Biochemist: The target is XoxI, from Actinomycetes: MATTTATLDIPASPDSVWQLVGGFDSLPDWLPYIPTSRLGEGGRVRTLTNEDGGVIVERLESFDDKGRSYSYSILQAPFPVTDYLSTLIVHAGPDATTARVEWTGTFTPDGVSDDEAVALFHGIYRDGLAALHATITAGARITAGLSQRTV

The starting nanobody, numbered sequentially, is: QVQLVESGGGLVQAGDSLRLSCAASGRTDSIRAMAWFRQAPGKEREFVAAIKWKSGKTYYADSVRGRFTISKDNAKNTVNLRMNSLKSEDTAIYYCAAFEFFFVNVSYLPLLKGYWGQGTQVTVSS

Structural biologist: All the structures and effects on binding here are computed predictions, not measurements.

Biochemist: What does L111D do in the binder's CDR3?

Structural biologist: It is predicted to diminish binding sharply. Leu111 rests against the target's helical Glu116 and Leu120, and with aspartate the model cannot place the binder reliably. Replacing a hydrophobic contact with a negative charge beside a glutamate is probably costly.

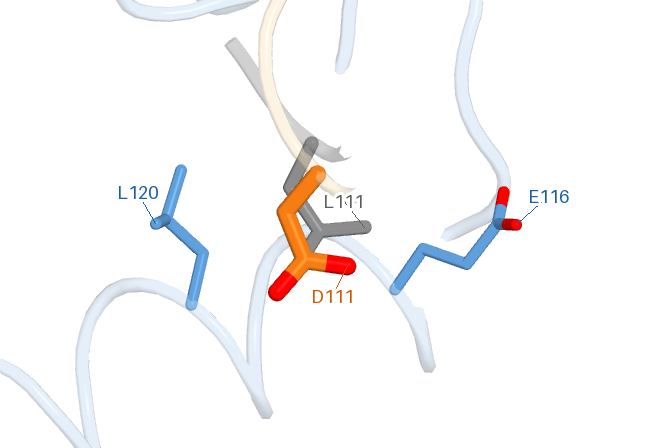
L111D near target Glu116 and Leu120, overlaid on the earlier pose, with the old side chain gray, the new one orange and target residues blue. Dashes in these pictures mark polar contacts in a single prediction; the description keeps to bonds found in a majority of the models.

Biochemist: And K57S, in CDR2?

Structural biologist: The predicted effect is neutral. Neither lysine nor serine holds a lasting contact with XoxI, so we keep the starting design.

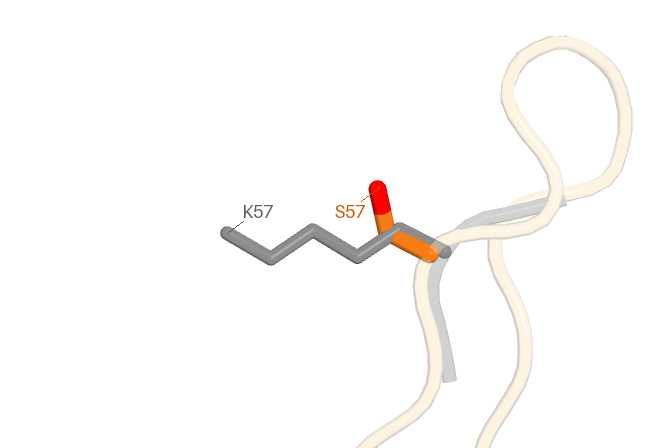
K57S, with no target residue close enough to draw.

Biochemist: How does K113Y fare in CDR3?

Structural biologist: It is strongly disfavored by the calculation. Lys113 lies against the target's loop residues Pro78 and Phe79, and its backbone hydrogen-bonds to that of Pro78. The tyrosine variant has no dependable pose. Perhaps a rigid ring cannot follow this loop as flexible lysine does.

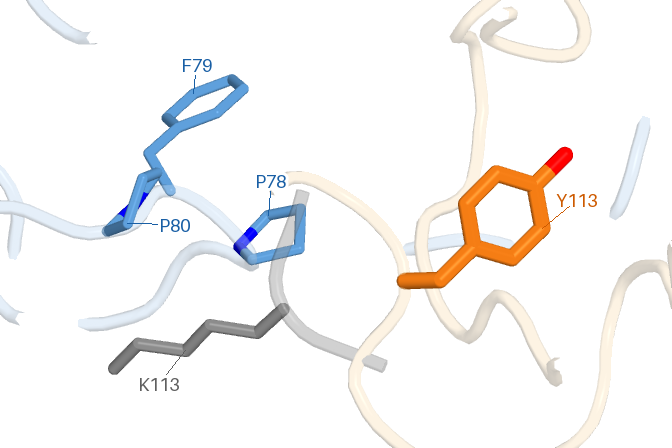
K113Y overlaid on the earlier pose, with target Pro78, Phe79 and Pro80.

Biochemist: What about E100D, also in CDR3?

Structural biologist: Predicted binding is essentially unchanged. Glu100 only grazes the target's Gly54, and the shorter aspartate loses that touch at no apparent cost. The change is not kept.

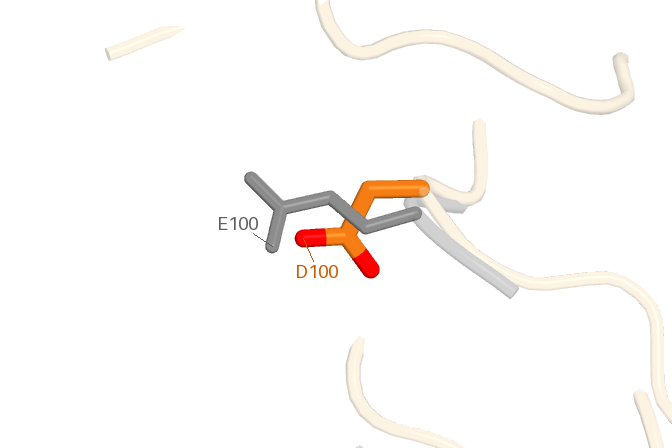
E100D, with no target residue within drawing range.

Biochemist: What happens with Y108R in the same loop?

Structural biologist: That variant is predicted to bind worse. Tyr108 lies along a target helix at Leu120, Gly123 and Ile124, hydrogen-bonding to Asp127 and to the backbones of Gly123 and Ile124. Arginine retains only the Leu120 contact and forms no salt bridge with Asp127. Elsewhere, binder Phe103 gains target Phe79, while binder Val104 loses target Tyr33.

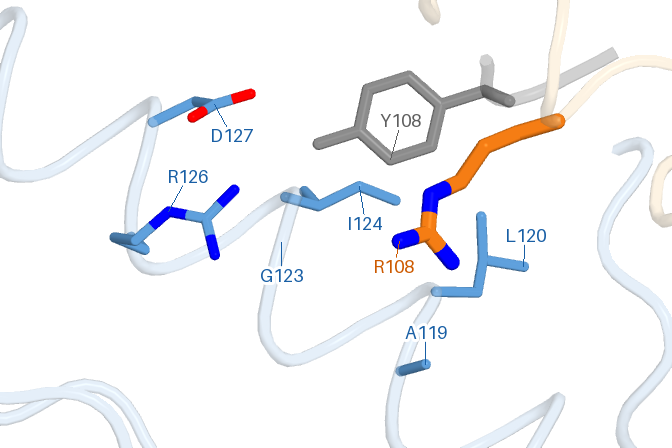
Y108R beside target Leu120, Gly123, Ile124 and Asp127.

Biochemist: And L112A, further along CDR3?

Structural biologist: The predicted effect is strongly negative. Leu112 presses against the target's Phe79, and with alanine no convincing binding arrangement emerges. A methyl group is presumably too small to cover that aromatic ring.

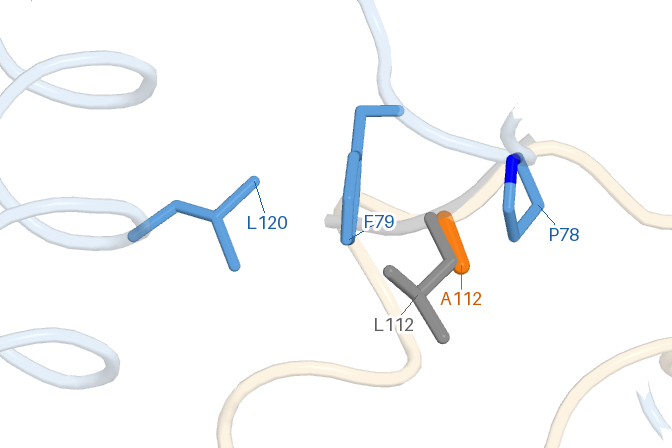
L112A with target Pro78, Phe79 and Leu120.

Biochemist: How does Y108Q compare with the best design so far?

Structural biologist: It is predicted to destabilize the complex greatly. Glutamine keeps only target Leu120 and reproduces none of tyrosine's hydrogen bonds, although binder Phe103 again picks up target Phe79. Polar groups alone seem insufficient without the ring to position them. The contacts don't explain why the penalty exceeds arginine's.

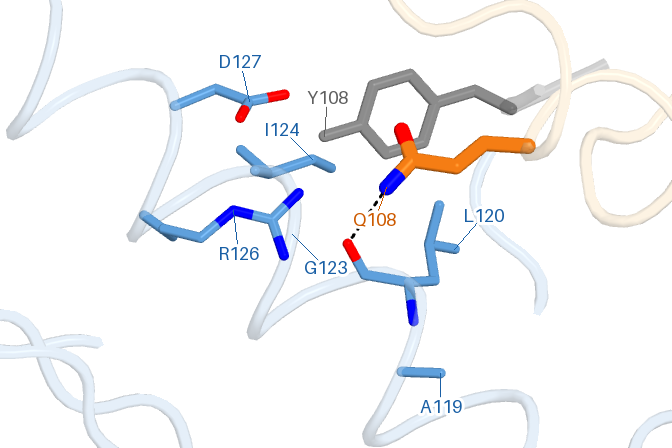
Y108Q beside target Leu120, Gly123, Ile124 and Asp127.

Biochemist: What does K52R do in CDR2?

Structural biologist: It is predicted to boost binding. Lys52 forms salt bridges with the target's loop residues Glu51 and Asp52. Arginine preserves both, while its close packing shifts from Asp52 to Glu51. Its broad guanidinium group may suit the neighboring carboxylates better. This becomes the best design so far.

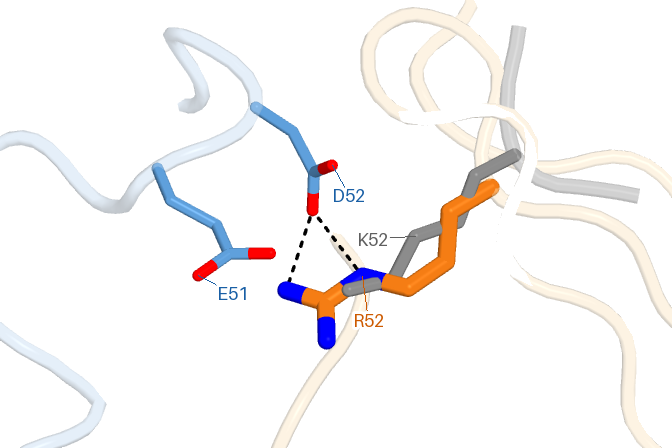
K52R with target Glu51 and Asp52.

Biochemist: With Arg52 in place, what about F101W in CDR3?

Structural biologist: The calculation favors it. Phe101 covers the target's strand residues Asn50, Gly54, Val55 and Ile56, plus Pro78. Tryptophan holds the strand contacts and trades Pro78 for Ile34, so the larger ring plausibly fills this surface better.

Other contacts shift too. The binder's Phe103 gains target Phe79, its Tyr108 hydrogen-bonds to target Arg126, and its Lys113 forms a salt bridge with target Asp110. Lost are the hydrogen bonds from binder Phe102's backbone to target Asn50 and from Tyr108 to target Ile124's backbone, along with binder Val104's contact with target Tyr33. The benefit may therefore extend beyond the ring itself. Both Arg52 and Trp101 carry forward.

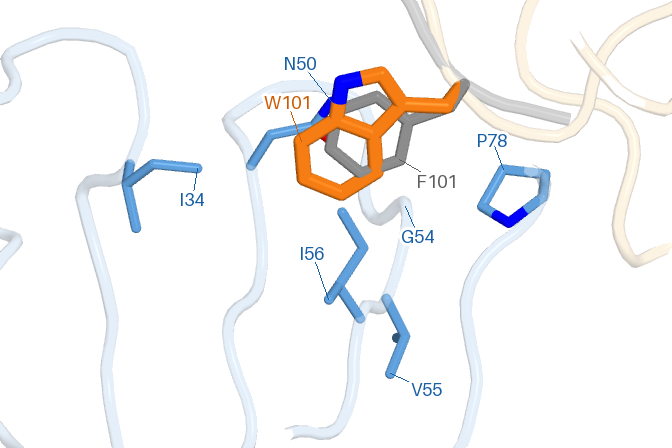
F101W with target Ile34, Asn50, Gly54, Val55, Ile56 and Pro78.

Biochemist: And V106T, in CDR3?

Structural biologist: The calculation is indifferent to it. Neither valine nor the similarly sized threonine consistently reaches the target, and valine stays.

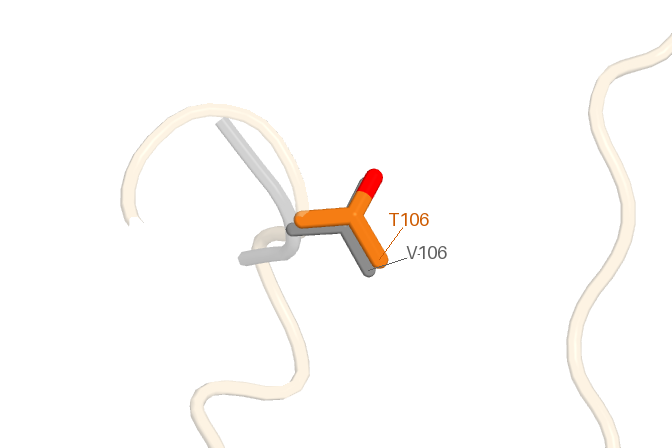
V106T, with no target residue near enough to show.

Biochemist: What comes of L109F in that loop?

Structural biologist: This variant is predicted to bind much worse. Neither side chain durably engages XoxI, though neighboring Tyr108 loses its hydrogen bond to target Arg126. That hardly explains so large an effect; the ring may disturb the shape of CDR3.

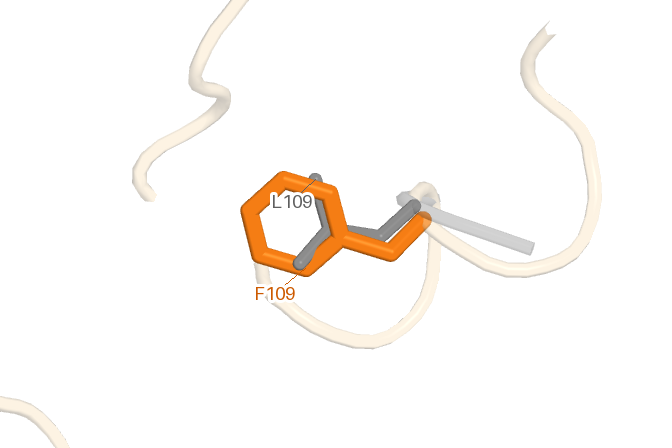
L109F, with no target residue close enough to draw.

Biochemist: How about F102T, also in CDR3?

Structural biologist: The calculation disfavors it heavily. Phe102 only brushes the target's Asn50 and Asp52. Threonine hydrogen-bonds to both, sits against Asp52 and restores the backbone bond to Asn50. Binder Val104 also regains target Tyr33, while binder Arg52 loses its packing against target Glu51. These mostly added contacts don't account for the result. Phenylalanine may support the binder's own loop.

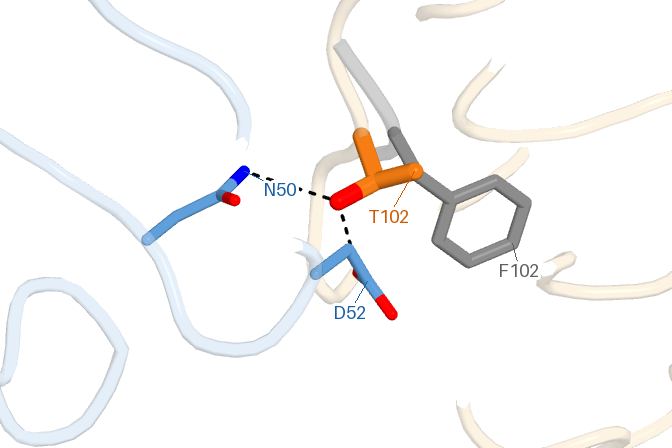
F102T with target Asn50 and Asp52.

Biochemist: What is the outcome for L112P?

Structural biologist: It is predicted to destabilize the complex severely. Leucine meets target Phe79, whereas proline, like alanine, leaves the binder's placement uncertain. Both remove leucine's hydrophobic reach, and proline may also distort the backbone beside binder Lys113.

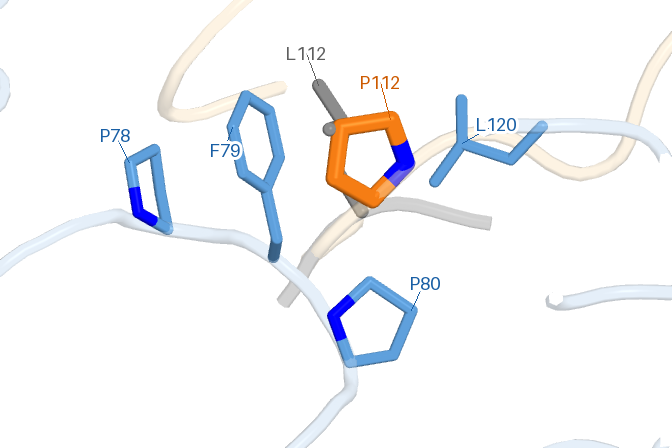
L112P with target Pro78, Phe79, Pro80 and Leu120.

Biochemist: And S30D, over in CDR1?

Structural biologist: Predicted binding stays about level. Neither serine nor aspartate makes a persistent target contact, so the added charge seems to matter little. Serine remains.

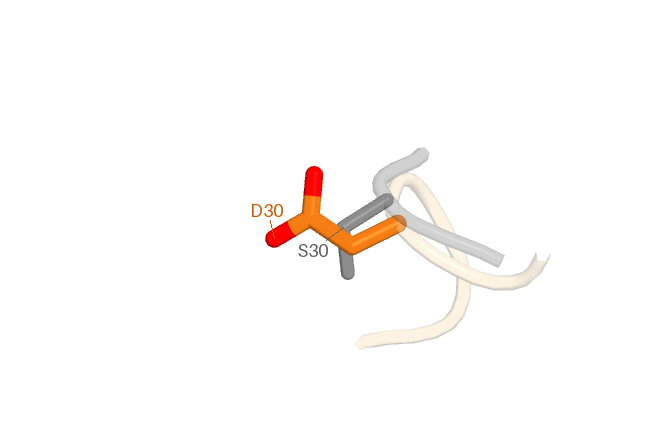
S30D, with no target residue within drawing range.

Biochemist: What does K113V do?

Structural biologist: It is predicted to diminish binding. In the best design so far, Lys113 runs along target Pro78, Phe79 and Pro80, with the backbone bond to Pro78 and the salt bridge to Asp110. Valine maintains none of this, and binder Tyr108 loses its hydrogen bonds to target Gly123 and Arg126. The binder's Arg52, Glu100 and Phe103 gain contacts with the target's Asp52, Pro78 and Tyr33, respectively, without compensating. Together with the tyrosine result, this suggests a need for a long, flexible, positive side chain.

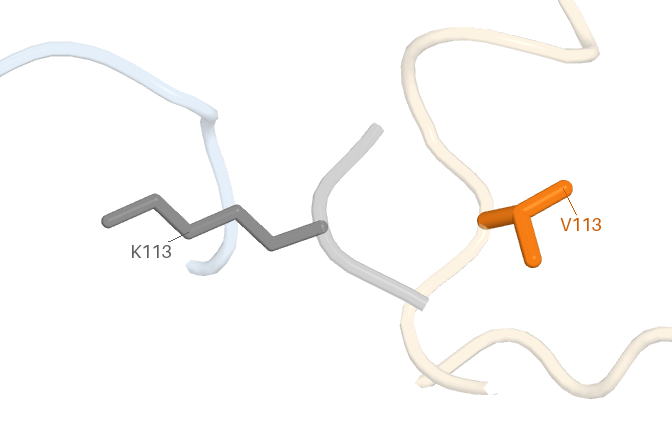
K113V with the old binder overlaid on the new pose and no target residue close enough to draw.

Biochemist: And Y108V?

Structural biologist: Its predicted effect is negative. Tyr108 now contacts target Leu120 and Gly123, hydrogen-bonding to Arg126, Asp127 and the Gly123 backbone. Valine reaches only Leu120, and binder Lys113 loses its salt bridge to target Asp110. Like arginine and glutamine, valine apparently cannot supply both a flat face and a well-placed polar tip.

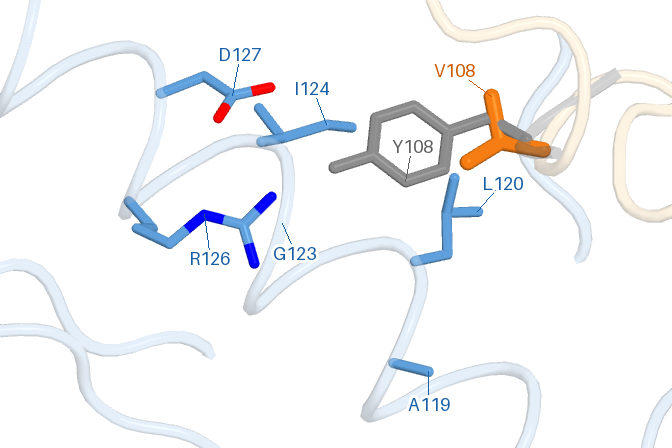
Y108V beside target Leu120, Gly123, Arg126 and Asp127.

Biochemist: Which design is best overall?

Structural biologist: The one carrying K52R and F101W. It is predicted to bind much better than the starting nanobody, with moderate confidence in the modelled interface.

Its sequence is: QVQLVESGGGLVQAGDSLRLSCAASGRTDSIRAMAWFRQAPGKEREFVAAIRWKSGKTYYADSVRGRFTISKDNAKNTVNLRMNSLKSEDTAIYYCAAFEWFFVNVSYLPLLKGYWGQGTQVTVSS

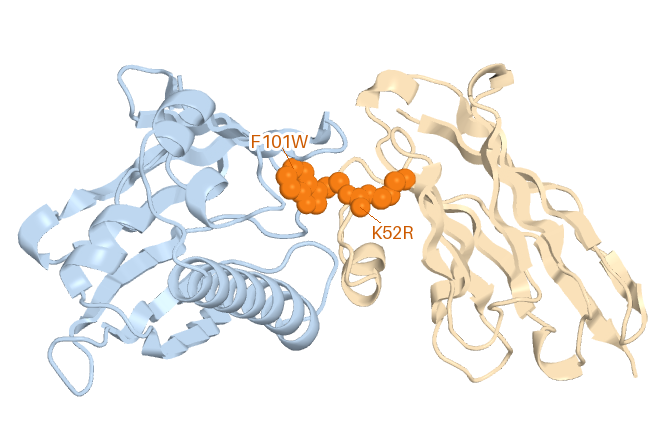
The final complex, target pale blue and binder pale orange, with the K52R and F101W side chains as orange spheres.

Biochemist: So what does XoxI want from a binder?

Structural biologist: The predictions favor an interface carried mainly by CDR3: tryptophan at 101 over the target's strand surface and Ile34, tyrosine at 108 along its helix, leucines at 111 and 112 against its Leu120 and Phe79, and lysine at 113 spanning its proline-containing loop to Asp110. From CDR2, they favor arginine at 52 facing the target's acidic Glu51 and Asp52. The binder's Arg32 also contacts target Asp52, Gly53 and Gly54, and its Phe103 meets target Phe79 and Ile124, though neither was varied.

The predictions argue against losing the tyrosine at binder position 108, placing an acid at 111, shrinking 112, or putting tyrosine or valine at 113. They also favor keeping the binder's Phe102 and Leu109, despite little or no target contact. Binder positions 30, 57, 100 and 106 tolerate the changes tried but offer no predicted gain.